User: The target is a bacterial DUF3363 domain-containing protein, possibly just one domain of it.

Target sequence: MALRPCNRELAQAAKDIAADTGLAHRPVADGQRVAGIYRRSVMLASGRYTMLDDGMGFSLVPWKPVIEQRLGQQLAATVRGGGVSWEIGRQRGPAVG

Starting antibody Fv: VH: QVQLQQSGADLVRPGASVKLSCTASGFTIAYNLMHWVKQRPEQGLEWIGRILTKKGKIKYAPKFQDKATLTADTSSNTAYLQLSSLTSEDTAVYYCGRGLDMTSWGQGTTLTVSS VL: DIVMTQSQKLMSTSVGDRVSITCKASQIAEYDVAWYQQKPGQSPKPLIYLARMRSTGVPDRFTGSGSGTDFTLTINNVQSDDLADYFCLQVMGRISTFGAGTKLELK

The predicted pose of the binder on its target:
């Protein structure tokens, strides 16, 4: 895992979110695919991050404009090399059970 | 299928303590956020508190700080609400819930405190 | 603590109507508000999370709106099965709080 200046800032944000929400923080490893409900974003000096809530906890994933209109939706992303690849899939019909 | 099964109705005397249970199926409560909610007869819902299981982080509403104790046993997949020094004001239905937005609810446990 | 105020305790309506139930937070709650339906003798049923997202299995005639402090649950084409108590919940603060509830009944 590469050492980056944003790791401390991100770790502190995760602690604050965990304290505020009571959810467990689930750190994201390089190359890991994560999924969850886009609950909010947080602006850090190193950039904007997305909180994904998967029911078992939350992950912080780099934000990109492609998800700006998707608050509250189930999303998935892969984090690699400090960047992110968001999976913007087709929306299924409204009767998802 | 996610389900929360709560313990049966209980009748207790004032001054006693009681421990209510909420057993999960379809998921493990480990590392899940579990909530407890009180509803007095013909009244609204009151949030008691939450516990992050396994880690043991707990938050109570101020009103319940000295009344309620939240615990969990991951081996039995069960969350618990203990109520102490019971009075008639503790007569209510108690619900457990899962997740930050309480997306799953137990069926409720009716507690009656009577002399 | 964030206080959630549902200003109307009782609302009367007719089948087919549109009804709006409001909830006001005493502090900014952003989108961290949920709505629940409760019928007599039953546990609350999730309707809306994050102010505007329908929970699984909830008909699309239920919609949530608002952000910040002012939140609304709207029921279009009210059915007799929708007659219930409705509660808002904020999950923004470290302590979550419910509104006092709004009972929806037939005229």

Where is the site?

Advisor: Numbering sequentially along each chain, it covers the target's helical Ala18 to Thr21, the following loop through Arg26, strand residues Ile37 to Arg40 and Leu71 to Gln73, and a loop at Gly55 and Met56. All structures and binding outcomes here are computer predictions, not measurements.

User: In which direction does light Y31W/R94Y push binding?

Advisor: Downward, as predicted. In the starting design, light Tyr31 rests on target Leu71, and light Arg94 lies against target Ala19 and forms a salt bridge with Asp20. The mutant has no reliable pose. Tyrosine cannot supply that charge pair, though the bulkier tryptophan may also contribute.

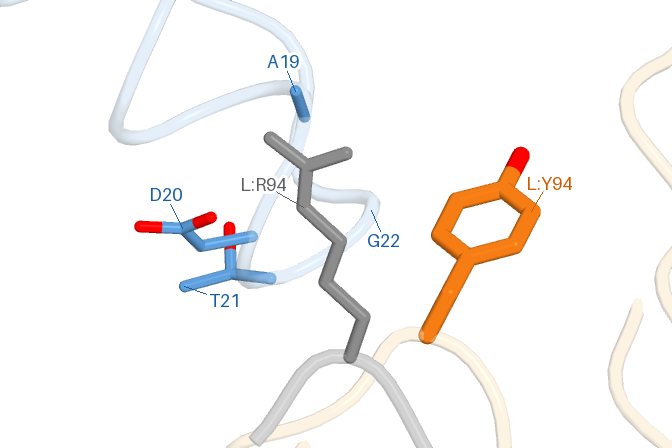
Light R94Y near target Ala19 to Gly22, with the old side chain gray, the new one orange and target residues blue. Only one of the repeated predictions is pictured each time, with dashes for its possible hydrogen bonds; the text follows the consensus of the predictions, so the two can differ.

User: With heavy D101F and light D32S/L50Y, is binding tightened or loosened?

Advisor: Greatly loosened, by the look of the prediction. All three original residues meet target Arg39: the aspartates through salt bridges, the leucine through packing. Light Asp32 also pairs with target Arg40. No convincing pose remains, perhaps because this basic patch loses both acids while gaining bulky rings.

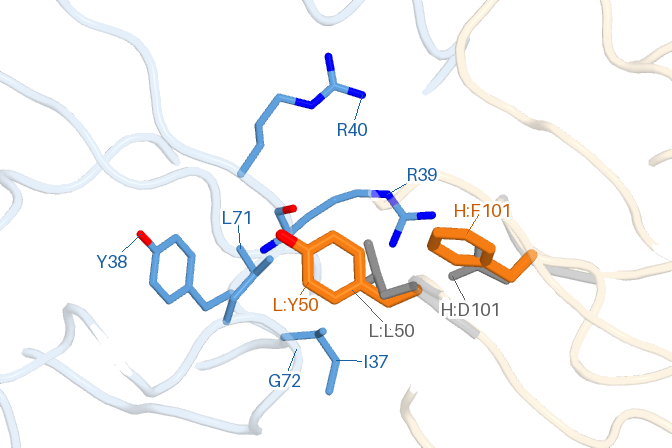
Light L50Y and heavy D101F, overlaid on the earlier pose, near target Ile37 to Arg40, Leu71 and Gly72.

User: Predict how heavy R98K/D101E with light R94G shifts affinity.

Advisor: Downward; computed affinity drops sharply, with no dependable pose. Heavy Arg98 only grazes target Gly55 and Met56, but the other two positions hold salt bridges. Glycine removes the side chain that pairs with target Asp20, and glutamate may be too long for heavy Asp101's fit with target Arg39.

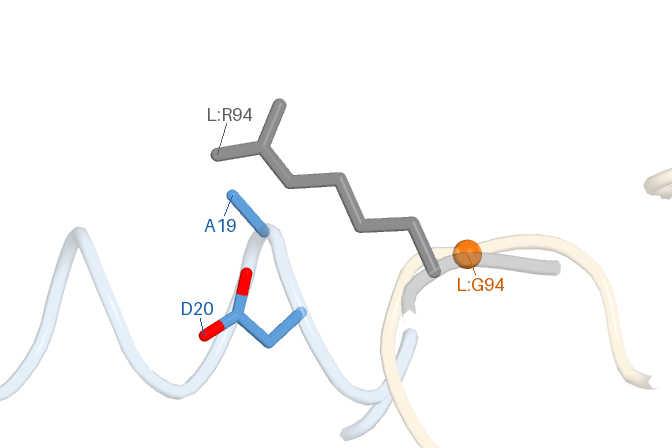
Light R94G beside target Ala19 and Asp20.

User: Hypothetically, would heavy L52I/D101E with light Y31G make binding worse or better?

Advisor: Much worse, in the model, and the pose is unresolved. Isoleucine moves the branch point of heavy Leu52, which sits on target Ala24, while glycine removes the ring touching target Leu71. Heavy D101E recurs, hinting that charge alone is insufficient there, but it is not isolated.

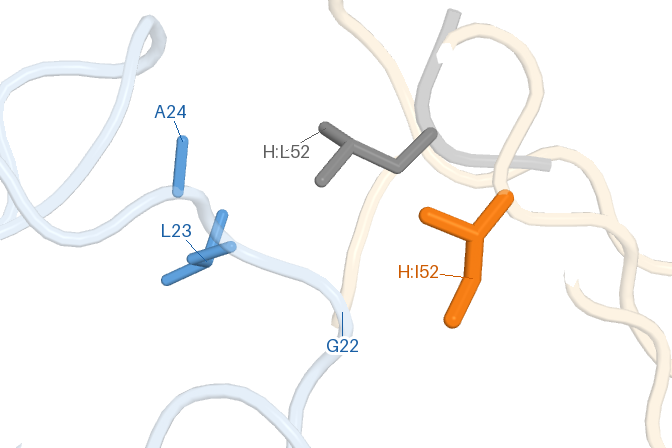
Heavy L52I beside target Gly22, Leu23 and Ala24.

User: Which way does heavy N32Y with light D32G push binding?

Advisor: Strongly upward in the prediction, making this the current lead. Heavy Asn32 in CDR-H1 hardly reaches target Gly55 and Met56, whereas tyrosine packs against both. A flat ring plausibly suits exposed glycine backbone and a greasy methionine. Heavy Tyr31, Arg50 and Lys55 also gain contacts, with target Met56, Ala19 and Ala24 respectively.

Light Gly32 gives up the salt bridges to target Arg39 and Arg40, and light Tyr31 leaves target Leu71. The new heavy-chain contacts may outweigh these losses, though the two substitutions share the result.

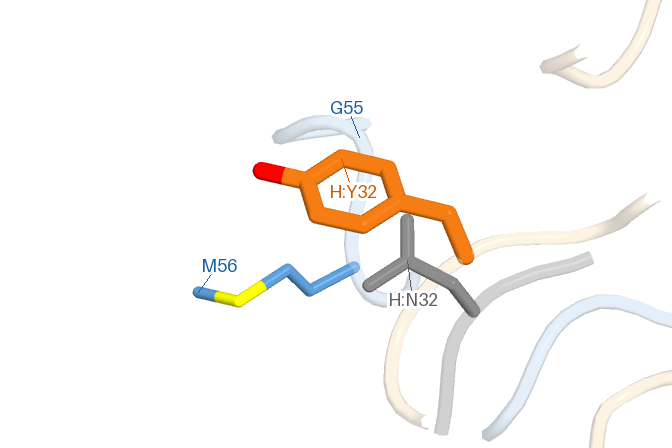
Heavy N32Y beside target Gly55 and Met56.

User: Does heavy Y31N/L100K tighten or loosen that lead's binding?

Advisor: It is predicted to loosen it greatly, leaving no trustworthy pose. Heavy Tyr31 touches target Met56, and heavy Leu100 in CDR-H3 nestles against target Thr21 and Arg39. Lysine would put a positive charge beside that arginine, a plausible source of trouble.

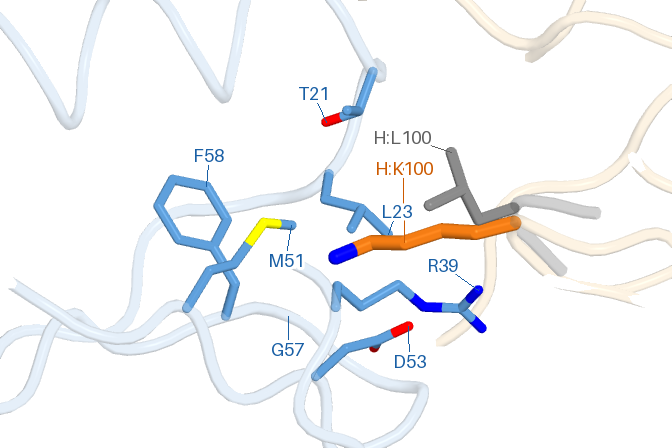
Heavy L100K, overlaid on the earlier pose, among target Thr21, Leu23, Arg39, Met51, Asp53, Gly57 and Phe58.

User: Predict the shift in affinity from heavy K57L/L100K with light R94K.

Advisor: Downward; affinity likely falls steeply, again without a credible pose. Heavy Lys57 has no steady contact in this lead, while light Arg94 touches target Ala19 and shares a backbone hydrogen bond with Asp20. The repeated heavy L100K adds to the suspicion that its site prefers a nonpolar residue.

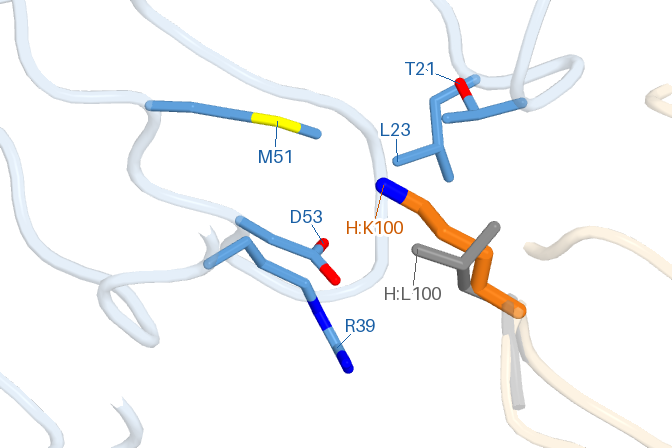
Heavy L100K, overlaid on the earlier pose, near target Thr21, Leu23, Arg39, Met51 and Asp53.

User: Would light T56L/G93N/R94Y make binding worse or better?

Advisor: Worse, as modelled. Light position 56 has no stable contact either way, and light 93 still only brushes target Asp20. Light Tyr94 keeps the backbone hydrogen bond and packs against Asp20, but loses target Ala19. Removing a positive charge near that acid may also matter.

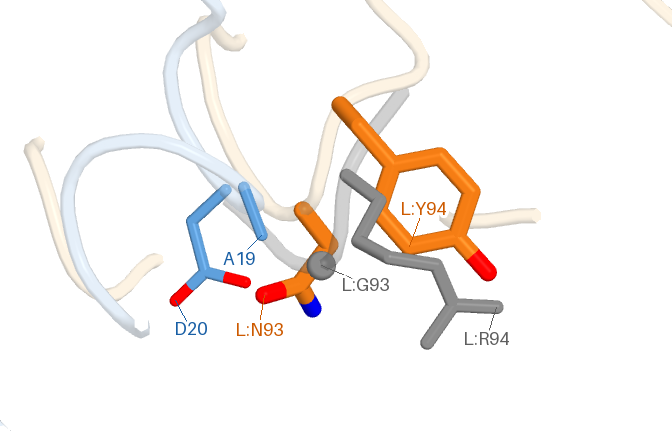
Light R94Y/G93N beside target Ala19 and Asp20.

User: In which direction does heavy R50S with light V91A/R94F push binding?

Advisor: Far downward, by prediction, with no settled pose. Heavy Arg50 in CDR-H2 hydrogen-bonds to the backbone of target Ala19 and Thr21 and lies against Gly22. Arginine suits the exposed carbonyls at a helix end, and serine is probably too short to substitute. Light Val91 barely meets this helix, but light Arg94's hold on it is disturbed too.

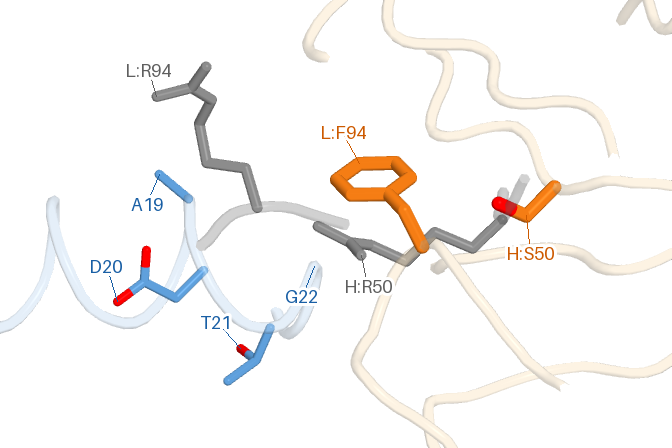
Heavy R50S and light R94F near target Ala19 to Gly22.

User: With heavy Y31V/L33S/L100F, is binding tightened or loosened?

Advisor: Much loosened, the model suggests, and the pose shifts. Heavy Val31 only skims target Met56, Ser33 loses leucine's packing on target Gly22 and Leu23, and Phe100 meets target Leu23 instead of Thr21 and Arg39. Heavy Tyr32 also loses its packing. The two leucines may be well sized to seat the antibody.

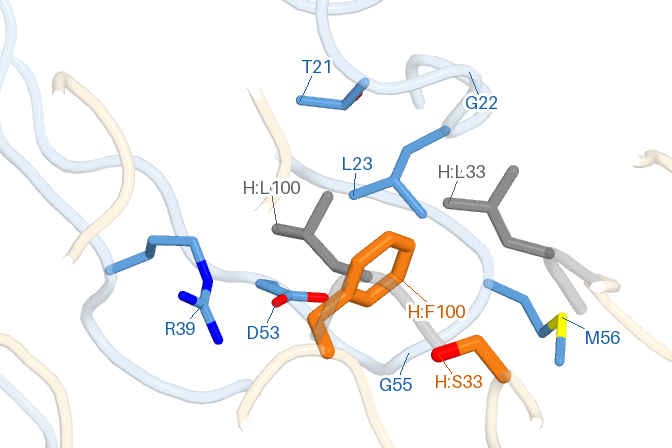
Heavy L100F/L33S near target Thr21 to Leu23, Arg39, Asp53, Gly55 and Met56.

User: Predict how heavy L52W/L100Q with light L50W shifts affinity.

Advisor: Downward; expected affinity plunges, and no pose is convincing. The three leucines pack against target Ala24, Thr21 and Arg39. Two tryptophans may crowd these contacts, while glutamine makes heavy position 100 polar.

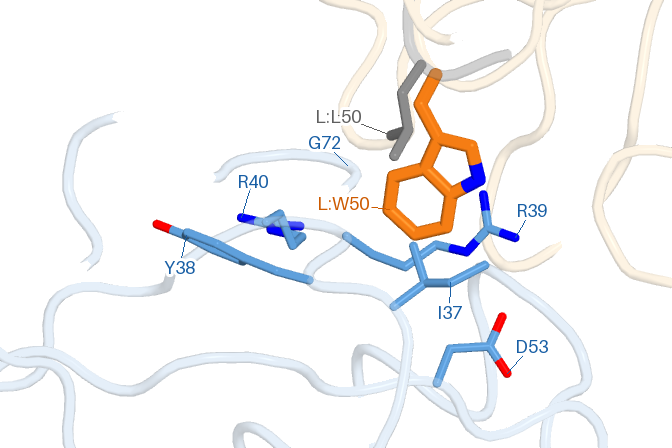
Light L50W, overlaid on the earlier pose, near target Ile37 to Arg40, Asp53 and Gly72.

User: Would heavy Y32I/L52W with light E30T make binding worse or better?

Advisor: Far worse, as computed. Heavy Ile32 merely grazes target Gly55, losing the ring's packing there and on Met56. Light Thr30 still touches target Arg40 but lacks glutamate's salt bridge. Heavy Trp52 keeps target Ala24, yet heavy Arg50 loses target Ala19 and Gly22, possibly through crowding.

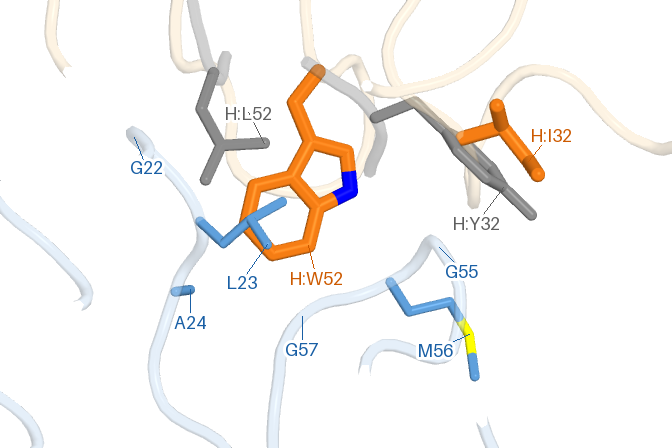
Heavy L52W/Y32I near target Gly22 to Ala24 and Gly55 to Gly57.

User: Which way does heavy L33F/L52Y with light I95T push binding?

Advisor: Steeply downward in the prediction, without a reliable pose. Light Ile95 has no lasting target contact, but the heavy leucines cover target Gly22 to Ala24. Two aromatic rings may be too much bulk against that loop.

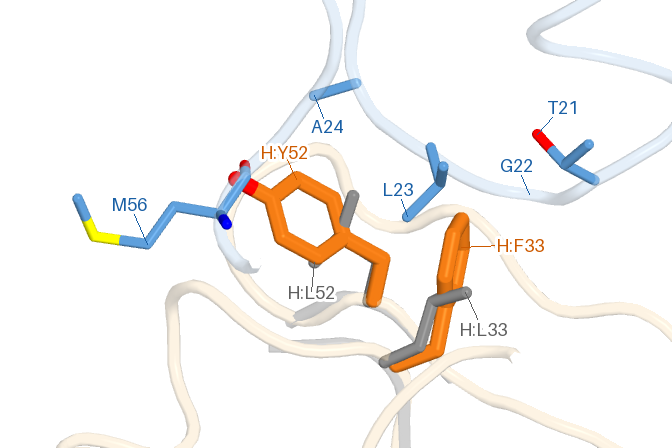
Heavy L52Y/L33F, overlaid on the earlier pose, near target Thr21 to Ala24 and Met56.

User: Does heavy Y31N/T53Q with light E30G tighten or loosen binding?

Advisor: Modelled binding loosens greatly, and the pose moves. Heavy Asn31 still touches target Met56, and heavy 53 has no steady contact either way. Light Gly30 abandons target Arg40, as does light Tyr31, and heavy Arg50 loses its bond to target Ala19. With light 32 already glycine, leaving Arg40 without an acid is a plausible cause.

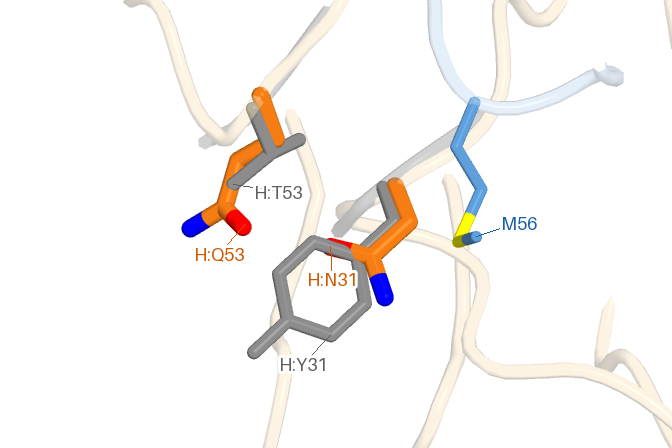
Heavy Y31N/T53Q with target Met56.

User: Predict the shift in affinity from heavy Y31V/Y32N with light R52K.

Advisor: Downward; affinity likely drops. Heavy Val31 keeps contact with target Met56, and light Lys52 loses only a glancing touch on target Leu71. Heavy Asn32, however, barely reaches target Gly55 and Met56, which supports a role for the tyrosine ring.

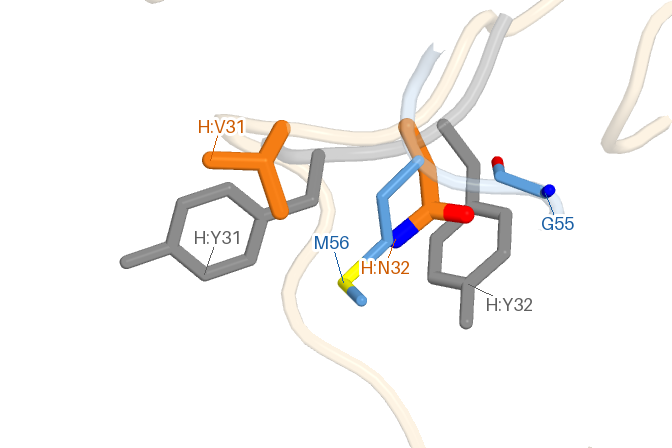
Heavy Y32N/Y31V beside target Gly55 and Met56.

User: Would heavy Y31N with light G32E/S55H make binding worse or better?

Advisor: Better, by prediction, so this becomes the current lead. Light Glu32 in CDR-L1 forms salt bridges with target Arg39 and Arg40 and packs against Arg40, where glycine offers nothing. Heavy Asn31 keeps target Met56, and light His55 makes no steady contact. Heavy Lys57 gains a hydrogen bond to target Ala18's backbone, light Tyr31 returns from target Arg40 to Leu71, and light Arg94 again pairs with target Asp20.

The restored acid is the likeliest contributor, though it is not isolated. Heavy Y31N appears in two poorer mutants but is evidently tolerated here.

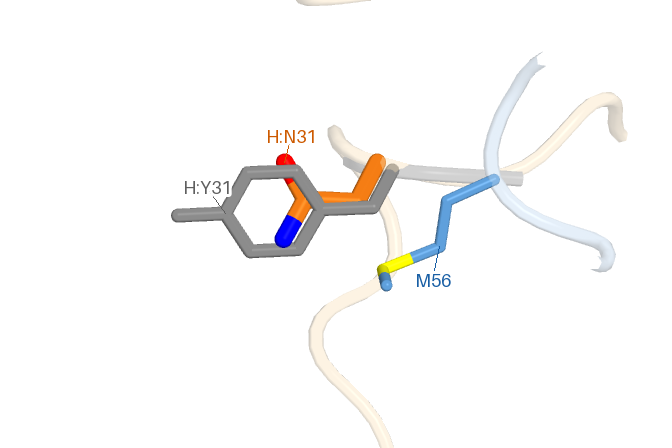
Heavy Y31N with target Met56.

User: In which direction does heavy L52N with light R94K push binding?

Advisor: Far downward, as predicted. Heavy Asn52 trades packing on target Ala24 for a hydrogen bond to Gly22's backbone and contact with Met56, while heavy Asn31 and Tyr32 stop packing on Met56. Light Lys94 touches target Asp20 but loses the salt bridge and Ala19. The new hydrogen bonding apparently does not repay these losses.

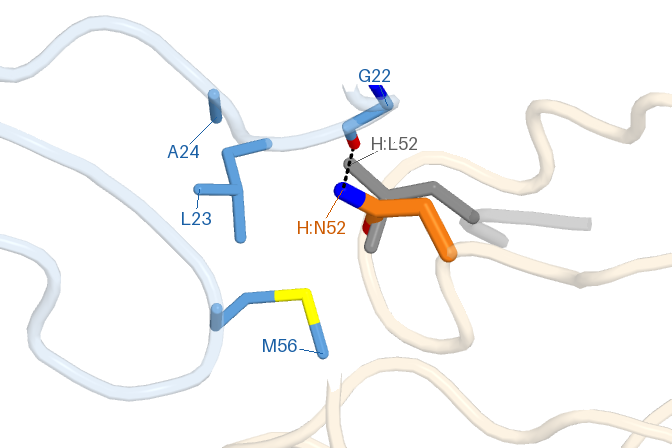
Heavy L52N near target Gly22 to Ala24 and Met56.

User: Which design is best overall?

Advisor: The current lead, carrying heavy Y31N/N32Y and light D32E/S55H relative to the start. Its predicted binding is far better, and its modelled interface is confident.

Final sequence: VH: QVQLQQSGADLVRPGASVKLSCTASGFTIANYLMHWVKQRPEQGLEWIGRILTKKGKIKYAPKFQDKATLTADTSSNTAYLQLSSLTSEDTAVYYCGRGLDMTSWGQGTTLTVSS VL: DIVMTQSQKLMSTSVGDRVSITCKASQIAEYEVAWYQQKPGQSPKPLIYLARMRHTGVPDRFTGSGSGTDFTLTINNVQSDDLADYFCLQVMGRISTFGAGTKLELK

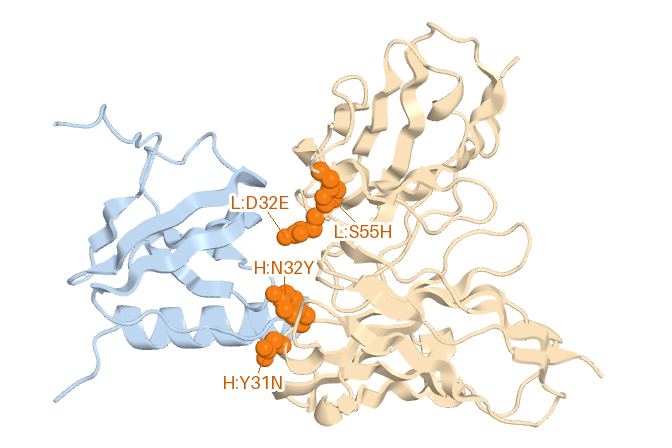
The final complex, with the target pale blue, the binder pale orange and side chains differing from the start as orange spheres.

User: What does this target want from a binder?

Advisor: The predictions favor acids facing target Arg39 and Arg40, namely heavy Asp101 and light Glu32, and a tyrosine at heavy 32 over target Gly55 and Met56. They favor leucines at heavy 33 and 52 against target Gly22 to Ala24, and at heavy 100 and light 50 beside target Arg39. Arginines suit the target helix: heavy Arg50 for its backbone, light Arg94 for Asp20. Light Tyr31, Tyr49 and Met53 complete the interface at target Leu71 and Gly72.

They disfavor replacing those leucines with aromatic or polar residues, placing lysine beside target Arg39, leaving target Arg40 without an acid, and exchanging light Arg94, even for lysine. Because every mutant combines substitutions, each single-position preference remains an inference.